Researcher: The binder covers an arginine-rich surface of the ribonuclease P protein component from Sulfobacillus, made of helices and the strands beside them.

The target is: MKHPVRLKKRAEFGAVIRRGRRFGDRLLVLFILPQSQAAVRIGFTAQRAVGGAVERNRVKRRLRAAVQEMAEHIGECGDLVVMGKPEVADAPWNEVLGALKRVLRRAGCWKERE

The starting minibinder, our first template, is: DEDEFFKLSFRDNPVIKRALEILGEGSDAEEVIRQLSRLLKKAKSPGEKAFILFLIDMVIDEIEDQ

Modelled complex:
């Protein structure tokens, strides 16, 4: 299994947000831009309402860890951006995982393992 | 806050297009922030301002991350 790759280039990140489909949840928003490359690329951002750079980076790290935990369930669906809302900072871990699963399922990116 | 992203028309908005050009062309994070800040002064709509501010925050977070 390949791990999802970090989406790090500014232009690619911007393209996903500009042109991607959006799937909202109470804790986060998923943007997905379908691409034909083999590997999933995932970037992380946070809403301005989260706070300053320190709080936004804390939220991003929390979301990155959640994606890492669910990595085997993330299908080959293109470029993803996960945007944290303020509520994600202190949400119970199971709720963070649940939110990710819900938006990934709605986006058609969730893989059931056999 | 979510409404600001949904209100944007990205397709034919020259301010949004220029903001993404600045973001994608820039190598130096501080210069990108300066150019985006200049563009912010030209933005007329709340949606344009919110998008430019979001991009500025993203570049700031990049600096803080490493």

Modeller: Every structure and every statement about binding here comes from computational prediction, with nothing measured. Edits always refer to binder residues.

Researcher: What does F6Y do, in the binder's opening loop?

Modeller: Predicted binding is essentially unchanged, so the template stays. F6 rests against target R22. Tyrosine keeps that contact, reaches target V29 and hydrogen-bonds to the backbone of target G24, but a longer list of contacts brings no clear advantage.

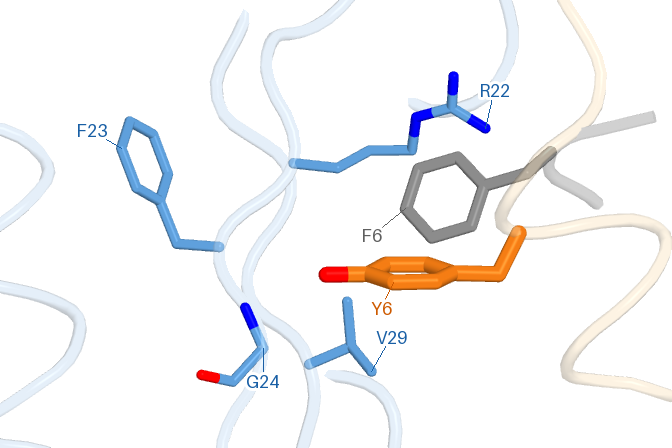
F6Y near target R22, G24 and V29, with the old side chain gray, the new one orange and target residues blue. The close-ups each come from a single predicted structure, whose polar contacts are dashed; the description keeps to bonds found in a majority of the models.

Researcher: And L23N, in helix 1?

Modeller: A large predicted loss. Leucine lies against target R10, whereas the asparagine variant cannot be placed reliably. Arginine has a hydrocarbon stem below its charged tip, which probably suits leucine better than a short, polar amide.

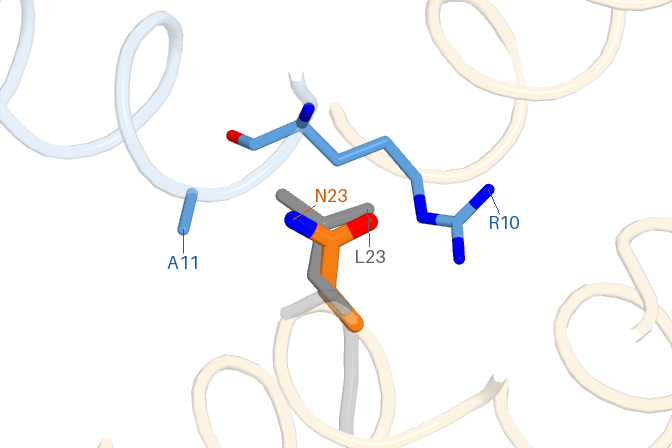
L23N beside target R10 and A11.

Researcher: What about A29F, in helix 2?

Modeller: It is predicted to impair binding. Alanine only grazes target R10, and with phenylalanine the arrangement becomes uncertain. There may be too little room for a ring.

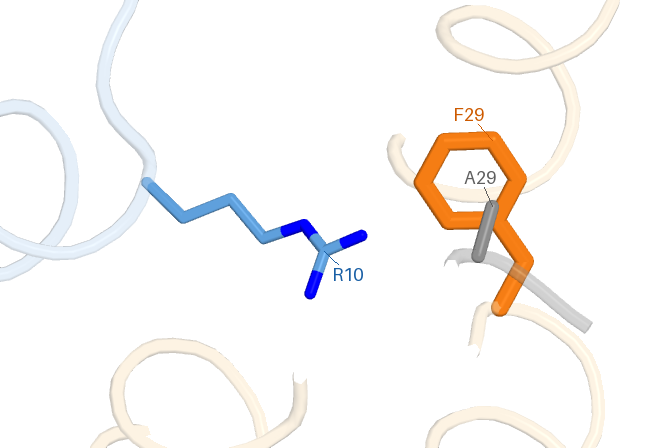
A29F beside target R10.

Researcher: How does D57L+E62D+E64Y fare, all in helix 3?

Modeller: This candidate is a predicted loss, with no dependable model of the complex. In the template, D57 forms a salt bridge with target R56, E62 forms one with target R10, and E64 touches target A53. Removing one acid and shortening another could weaken those pairings, though the edits cannot be judged separately.

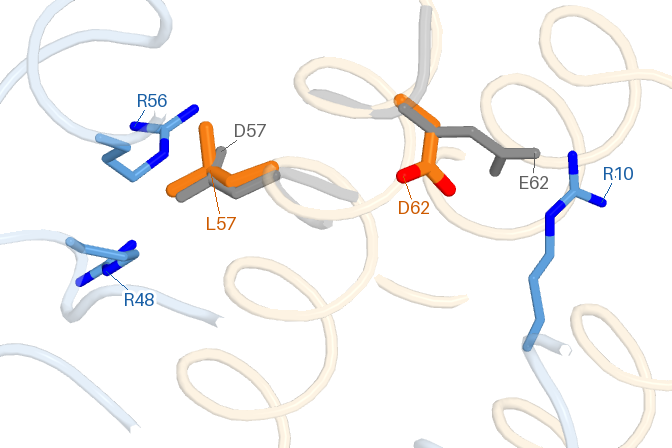
D57L and E62D with target R10, R48 and R56.

Researcher: What happens with G24M, in helix 1?

Modeller: It is predicted to improve binding and becomes the template. Glycine hardly reaches target A11, while methionine lies across target A11, G14 and A15. These small residues leave a shallow patch on the helix that a flexible, nonpolar chain plausibly fills. Elsewhere, binder F10 gains contact with target R22, and binder E64 loses its packing on target A53.

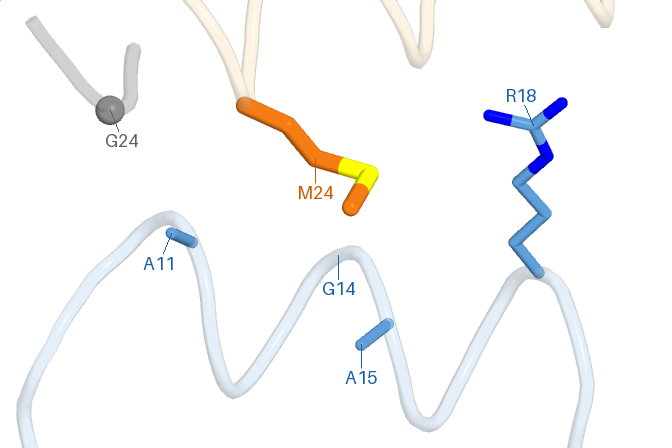
G24M with target A11, G14, A15 and R18.

Researcher: And E2Y+D65Y, near the two ends of the binder?

Modeller: Predicted binding falls sharply, and the binder's position is uncertain. E2 has no consistent partner in this template, but D65 pairs with target K60. Tyrosine cannot make that salt bridge, and both edits remove negative charge facing a basic target, so either could matter.

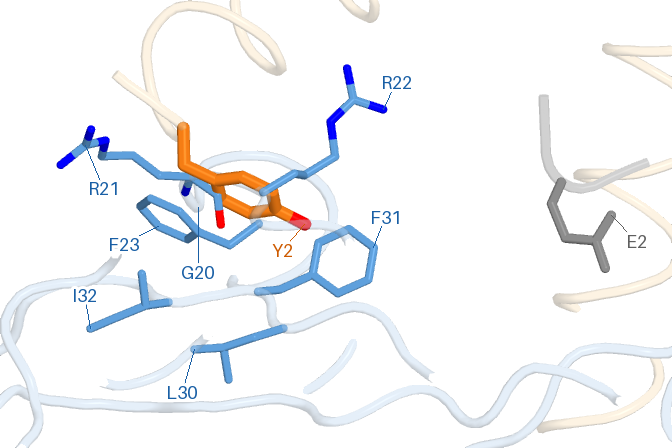
E2Y with target R21, R22, F23 and F31.

Researcher: What about L23R+D57E+E62A, across helices 1 and 3?

Modeller: A large predicted loss, without a trustworthy structure. In the template, L23 and E62 both meet target R10, and D57 pairs with target R48 and R56. The candidate puts a positive charge near that R10 while removing its acidic partner, a likely source of repulsion. The effect of lengthening D57 cannot be separated out.

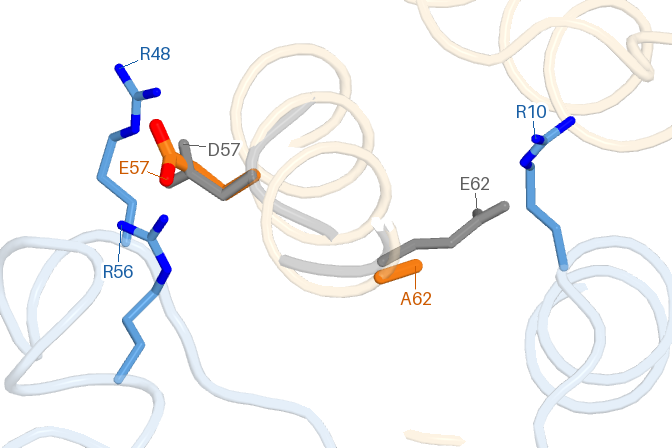
D57E and E62A with target R10, R48 and R56.

Researcher: How does D3Y do, in the opening loop?

Modeller: It is predicted to impair binding severely. D3 has no lasting contact with the target, yet the tyrosine variant has no reliable placement. The contacts do not explain this.

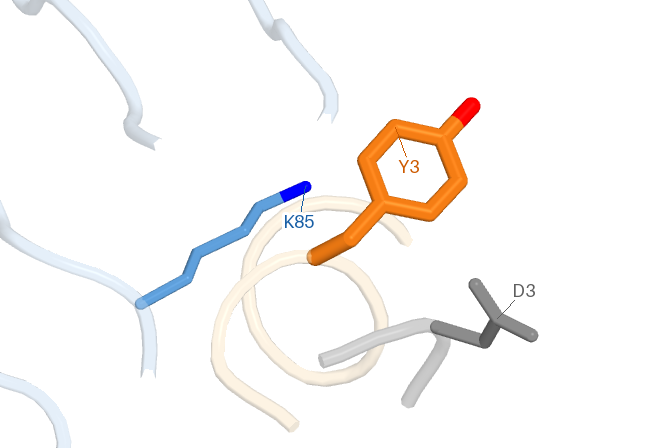
D3Y near target K85.

Researcher: And F5E+L23F, in that loop and helix 1?

Modeller: Together they give a predicted loss. F5 rests on target Q47, while glutamate finds no regular partner, and binder F10 loses target R22. F23, however, extends leucine's contact with target R10 to target F13 and G14, and adds a backbone hydrogen bond with that arginine. The loop's losses may outweigh the broader helix contact.

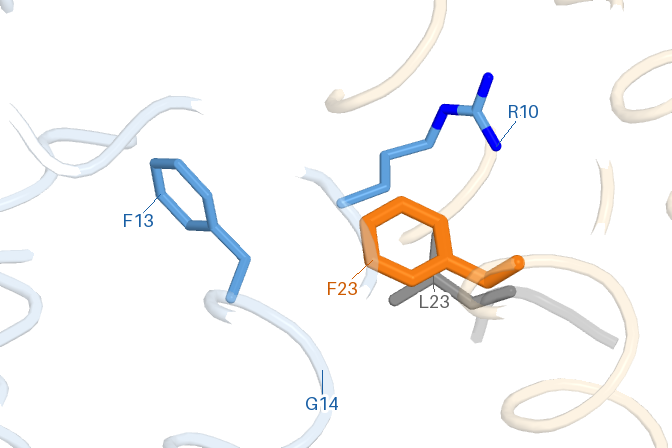
L23F with target R10, F13 and G14.

Researcher: What does K7L do, also in the opening loop?

Modeller: The prediction is a large loss, with the complex poorly defined. K7 makes no persistent target contact, so the interface offers no direct explanation.

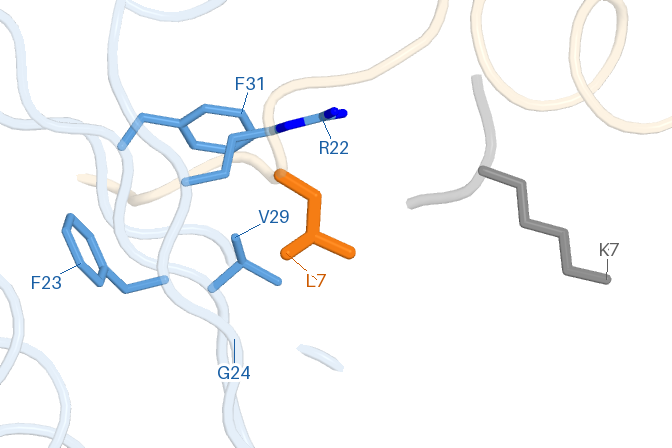
K7L with target R22, F23, V29 and F31.

Researcher: What about M24W, in helix 1?

Modeller: Binding is predicted to suffer badly. Methionine covers target A11, G14 and A15, but tryptophan yields no convincing arrangement. Its rigid double ring may be too bulky where a flexible chain fits.

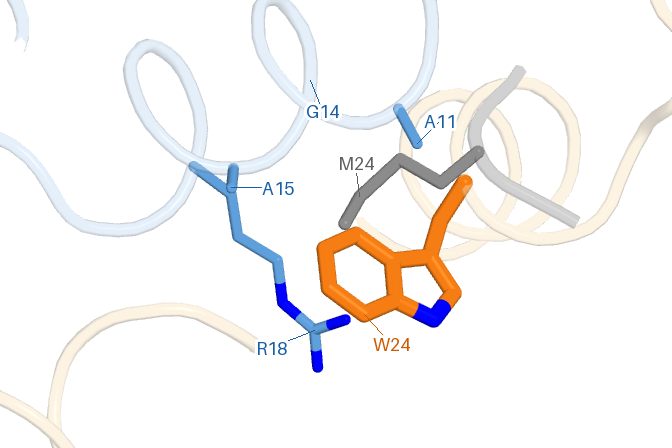
M24W with target A11, G14, A15 and R18.

Researcher: And D28L+F54L+V59Y, in a loop and helix 3?

Modeller: This is a large predicted loss, and the binder's placement is doubtful. D28 and V59 only brush target R10, whereas F54 sits against target I17, T45, A46 and M83. Shrinking that well-packed ring is a plausible cause, but this candidate alone cannot establish it.

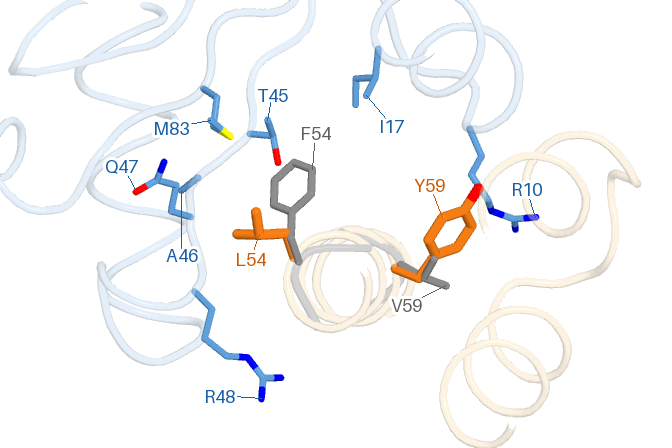
F54L and V59Y with target R10, I17, T45 and M83.

Researcher: How does M24F+G26Y+E64I fare, in helix 1, the following loop and helix 3?

Modeller: It is predicted to impair binding greatly, leaving no dependable structure. A ring replaces the methionine on target A11, G14 and A15, and another replaces G26, which has a backbone hydrogen bond with target R10. Either could crowd the target helix or distort the binder. E64 only skims target A53, and its share is unknown.

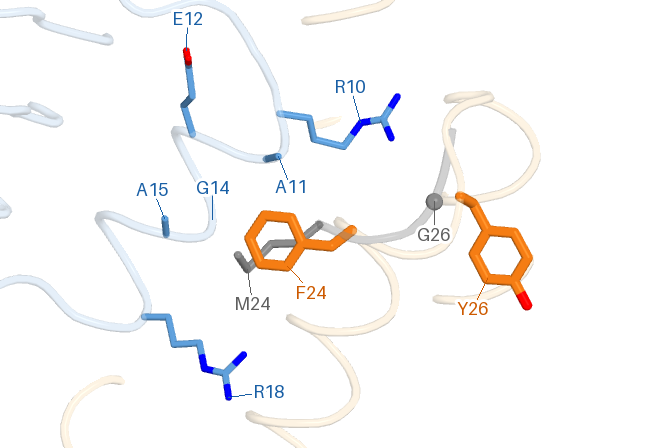
M24F and G26Y with target R10, A11, G14 and A15.

Researcher: What about F54L alone?

Modeller: A large predicted loss, again with uncertain placement, so this edit is damaging by itself. Leucine is nonpolar too, but probably cannot span target I17, T45, A46 and M83 as the broad, flat ring does.

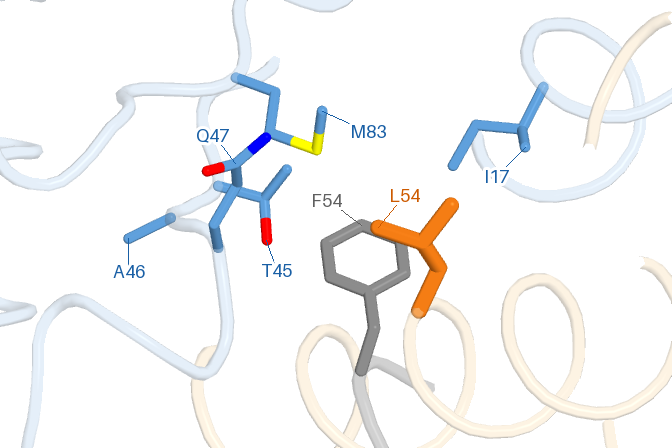
F54L with target I17, T45, A46 and M83.

Researcher: And L20D, in helix 1?

Modeller: Predicted binding drops steeply. Aspartate touches target R18 as leucine does, but forms no salt bridge, and the binder shifts. Despite new contacts from helix 3, binder M24 loses target G14 and A15, and binder F10 loses target R22. This position seems to need nonpolar packing, even beside an arginine.

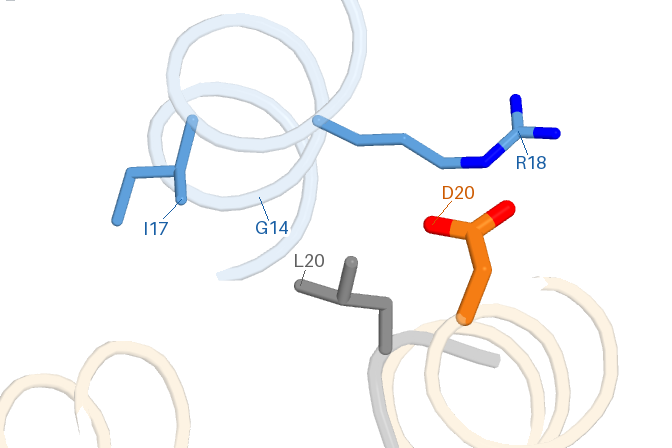
L20D with target G14, I17 and R18.

Researcher: What happens with F5Y+L53P+F54H, in the opening loop and helix 3?

Modeller: The combination is predicted to impair binding. Y5 loses the contact F5 makes with target Q47. P53 still meets target R48, though proline can disrupt a helix. H54 hydrogen-bonds to target T45 and keeps target M83, but gives up target I17 and A46. Any of these could contribute.

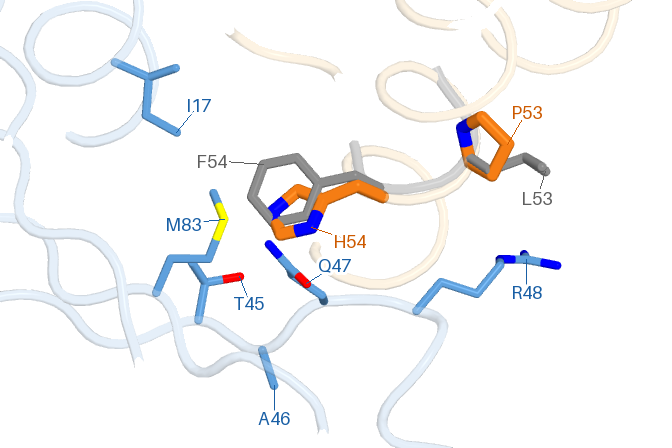
L53P and F54H with target I17, T45, R48 and M83.

Researcher: And R11D+L23F, in the opening loop and helix 1?

Modeller: A predicted gain, and this becomes the template, keeping M24. F23 again reaches beyond target R10 to target F13 and G14, with the backbone hydrogen bond to that arginine. Neither R11 nor D11 has a stable contact, though the charge reversal may suit a basic target. Binder E2 also gains hydrogen bonds to the backbone of target R48 and A49. Since L23F is part of a loss when paired with F5E, the credit here belongs to the pair.

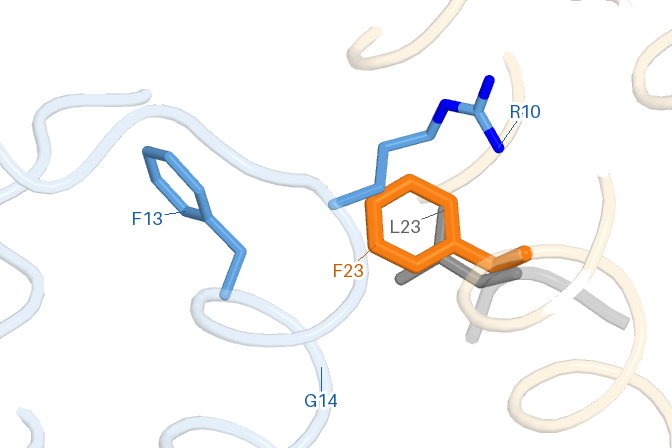
L23F with target R10, F13 and G14.

Researcher: What about F10W+F23E+D57W, in the opening loop and helices 1 and 3?

Modeller: The predicted loss is large, and no reliable complex emerges. The candidate enlarges F10, which lies against target I17, R18 and R22, removes the ring covering target R10, F13 and G14, and removes the acid paired with target R48. Crowding, lost packing and lost charge are all plausible causes.

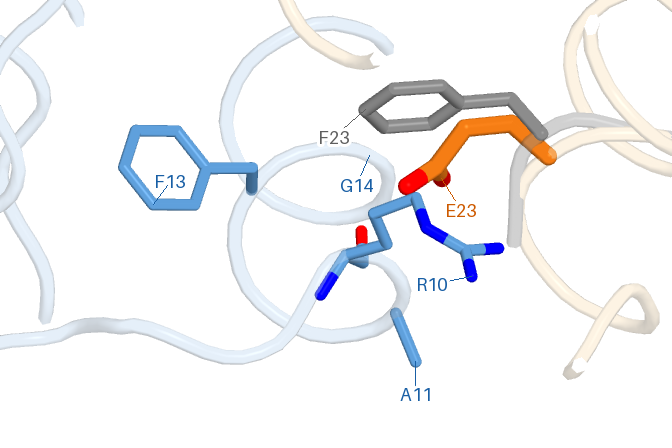
F23E with target R10, A11, F13 and G14.

Researcher: How does D3Y+F54W+D65E do, in the opening loop and helix 3?

Modeller: It is predicted to improve binding and becomes the template. W54 keeps phenylalanine's contacts with target I17, T45 and M83, reaches target F31 and hydrogen-bonds to T45, so it appears to combine breadth with a polar anchor. E65 preserves the salt bridge to target K60, and Y3 has a backbone hydrogen bond with target Q47, which D3 also bonds to in the previous template. Binder L8 gains a backbone hydrogen bond with target R22, while binder F10 loses target R18 and binder D61 loses target K60. Tryptophan is an appealing explanation, but it is not isolated, and D3Y alone is a large predicted loss on an earlier template.

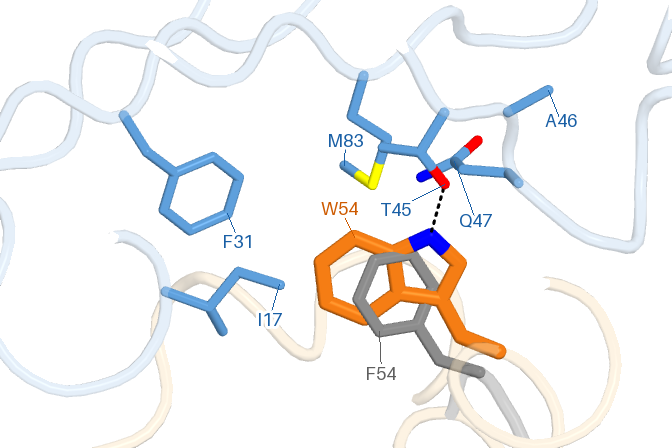
F54W with target I17, F31, T45 and M83.

Researcher: Which design is best overall?

Modeller: That one, carrying D3Y+R11D+L23F+G24M+F54W+D65E. It shows a large predicted gain over the start, with a confidently modelled interface.

Its sequence is: DEYEFFKLSFDDNPVIKRALEIFMEGSDAEEVIRQLSRLLKKAKSPGEKAFILWLIDMVIDEIEEQ

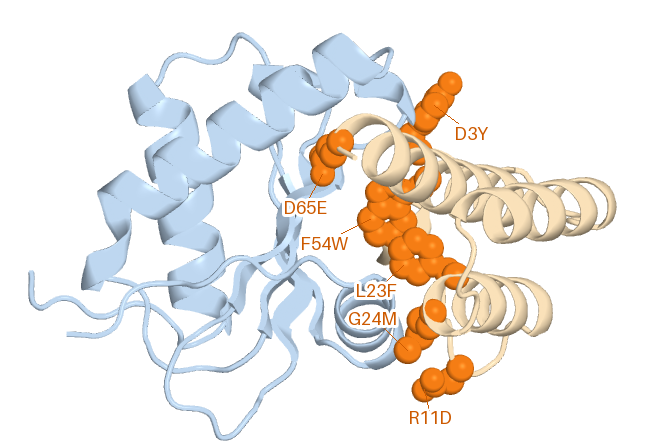
The final complex, with the target pale blue, the binder pale orange and side chains that differ from the start as orange spheres.

Researcher: What does this target want from a binder?

Modeller: The predictions favor a nonpolar center bordered by acids. Binder position 54 suits a large aromatic against target I17, F31, T45 and M83. Helix 1 suits leucine at 20 against target R18, leucine or phenylalanine at 23 against target R10, and flexible methionine at 24 over target A11, G14 and A15. The binder's opening loop adds packing from F5, F6 and F10.

Around that center, the favored design keeps acids at 57, 61, 62 and 65 facing target R48, R56, R10 and K60, although their importance is inferred from contacts and combined edits. The predictions argue against small polar residues at 20 and 23, bulky rings at 24 and 29, and leucine at 54. They also advise caution in the opening loop, where even residues without a steady contact can be costly to change.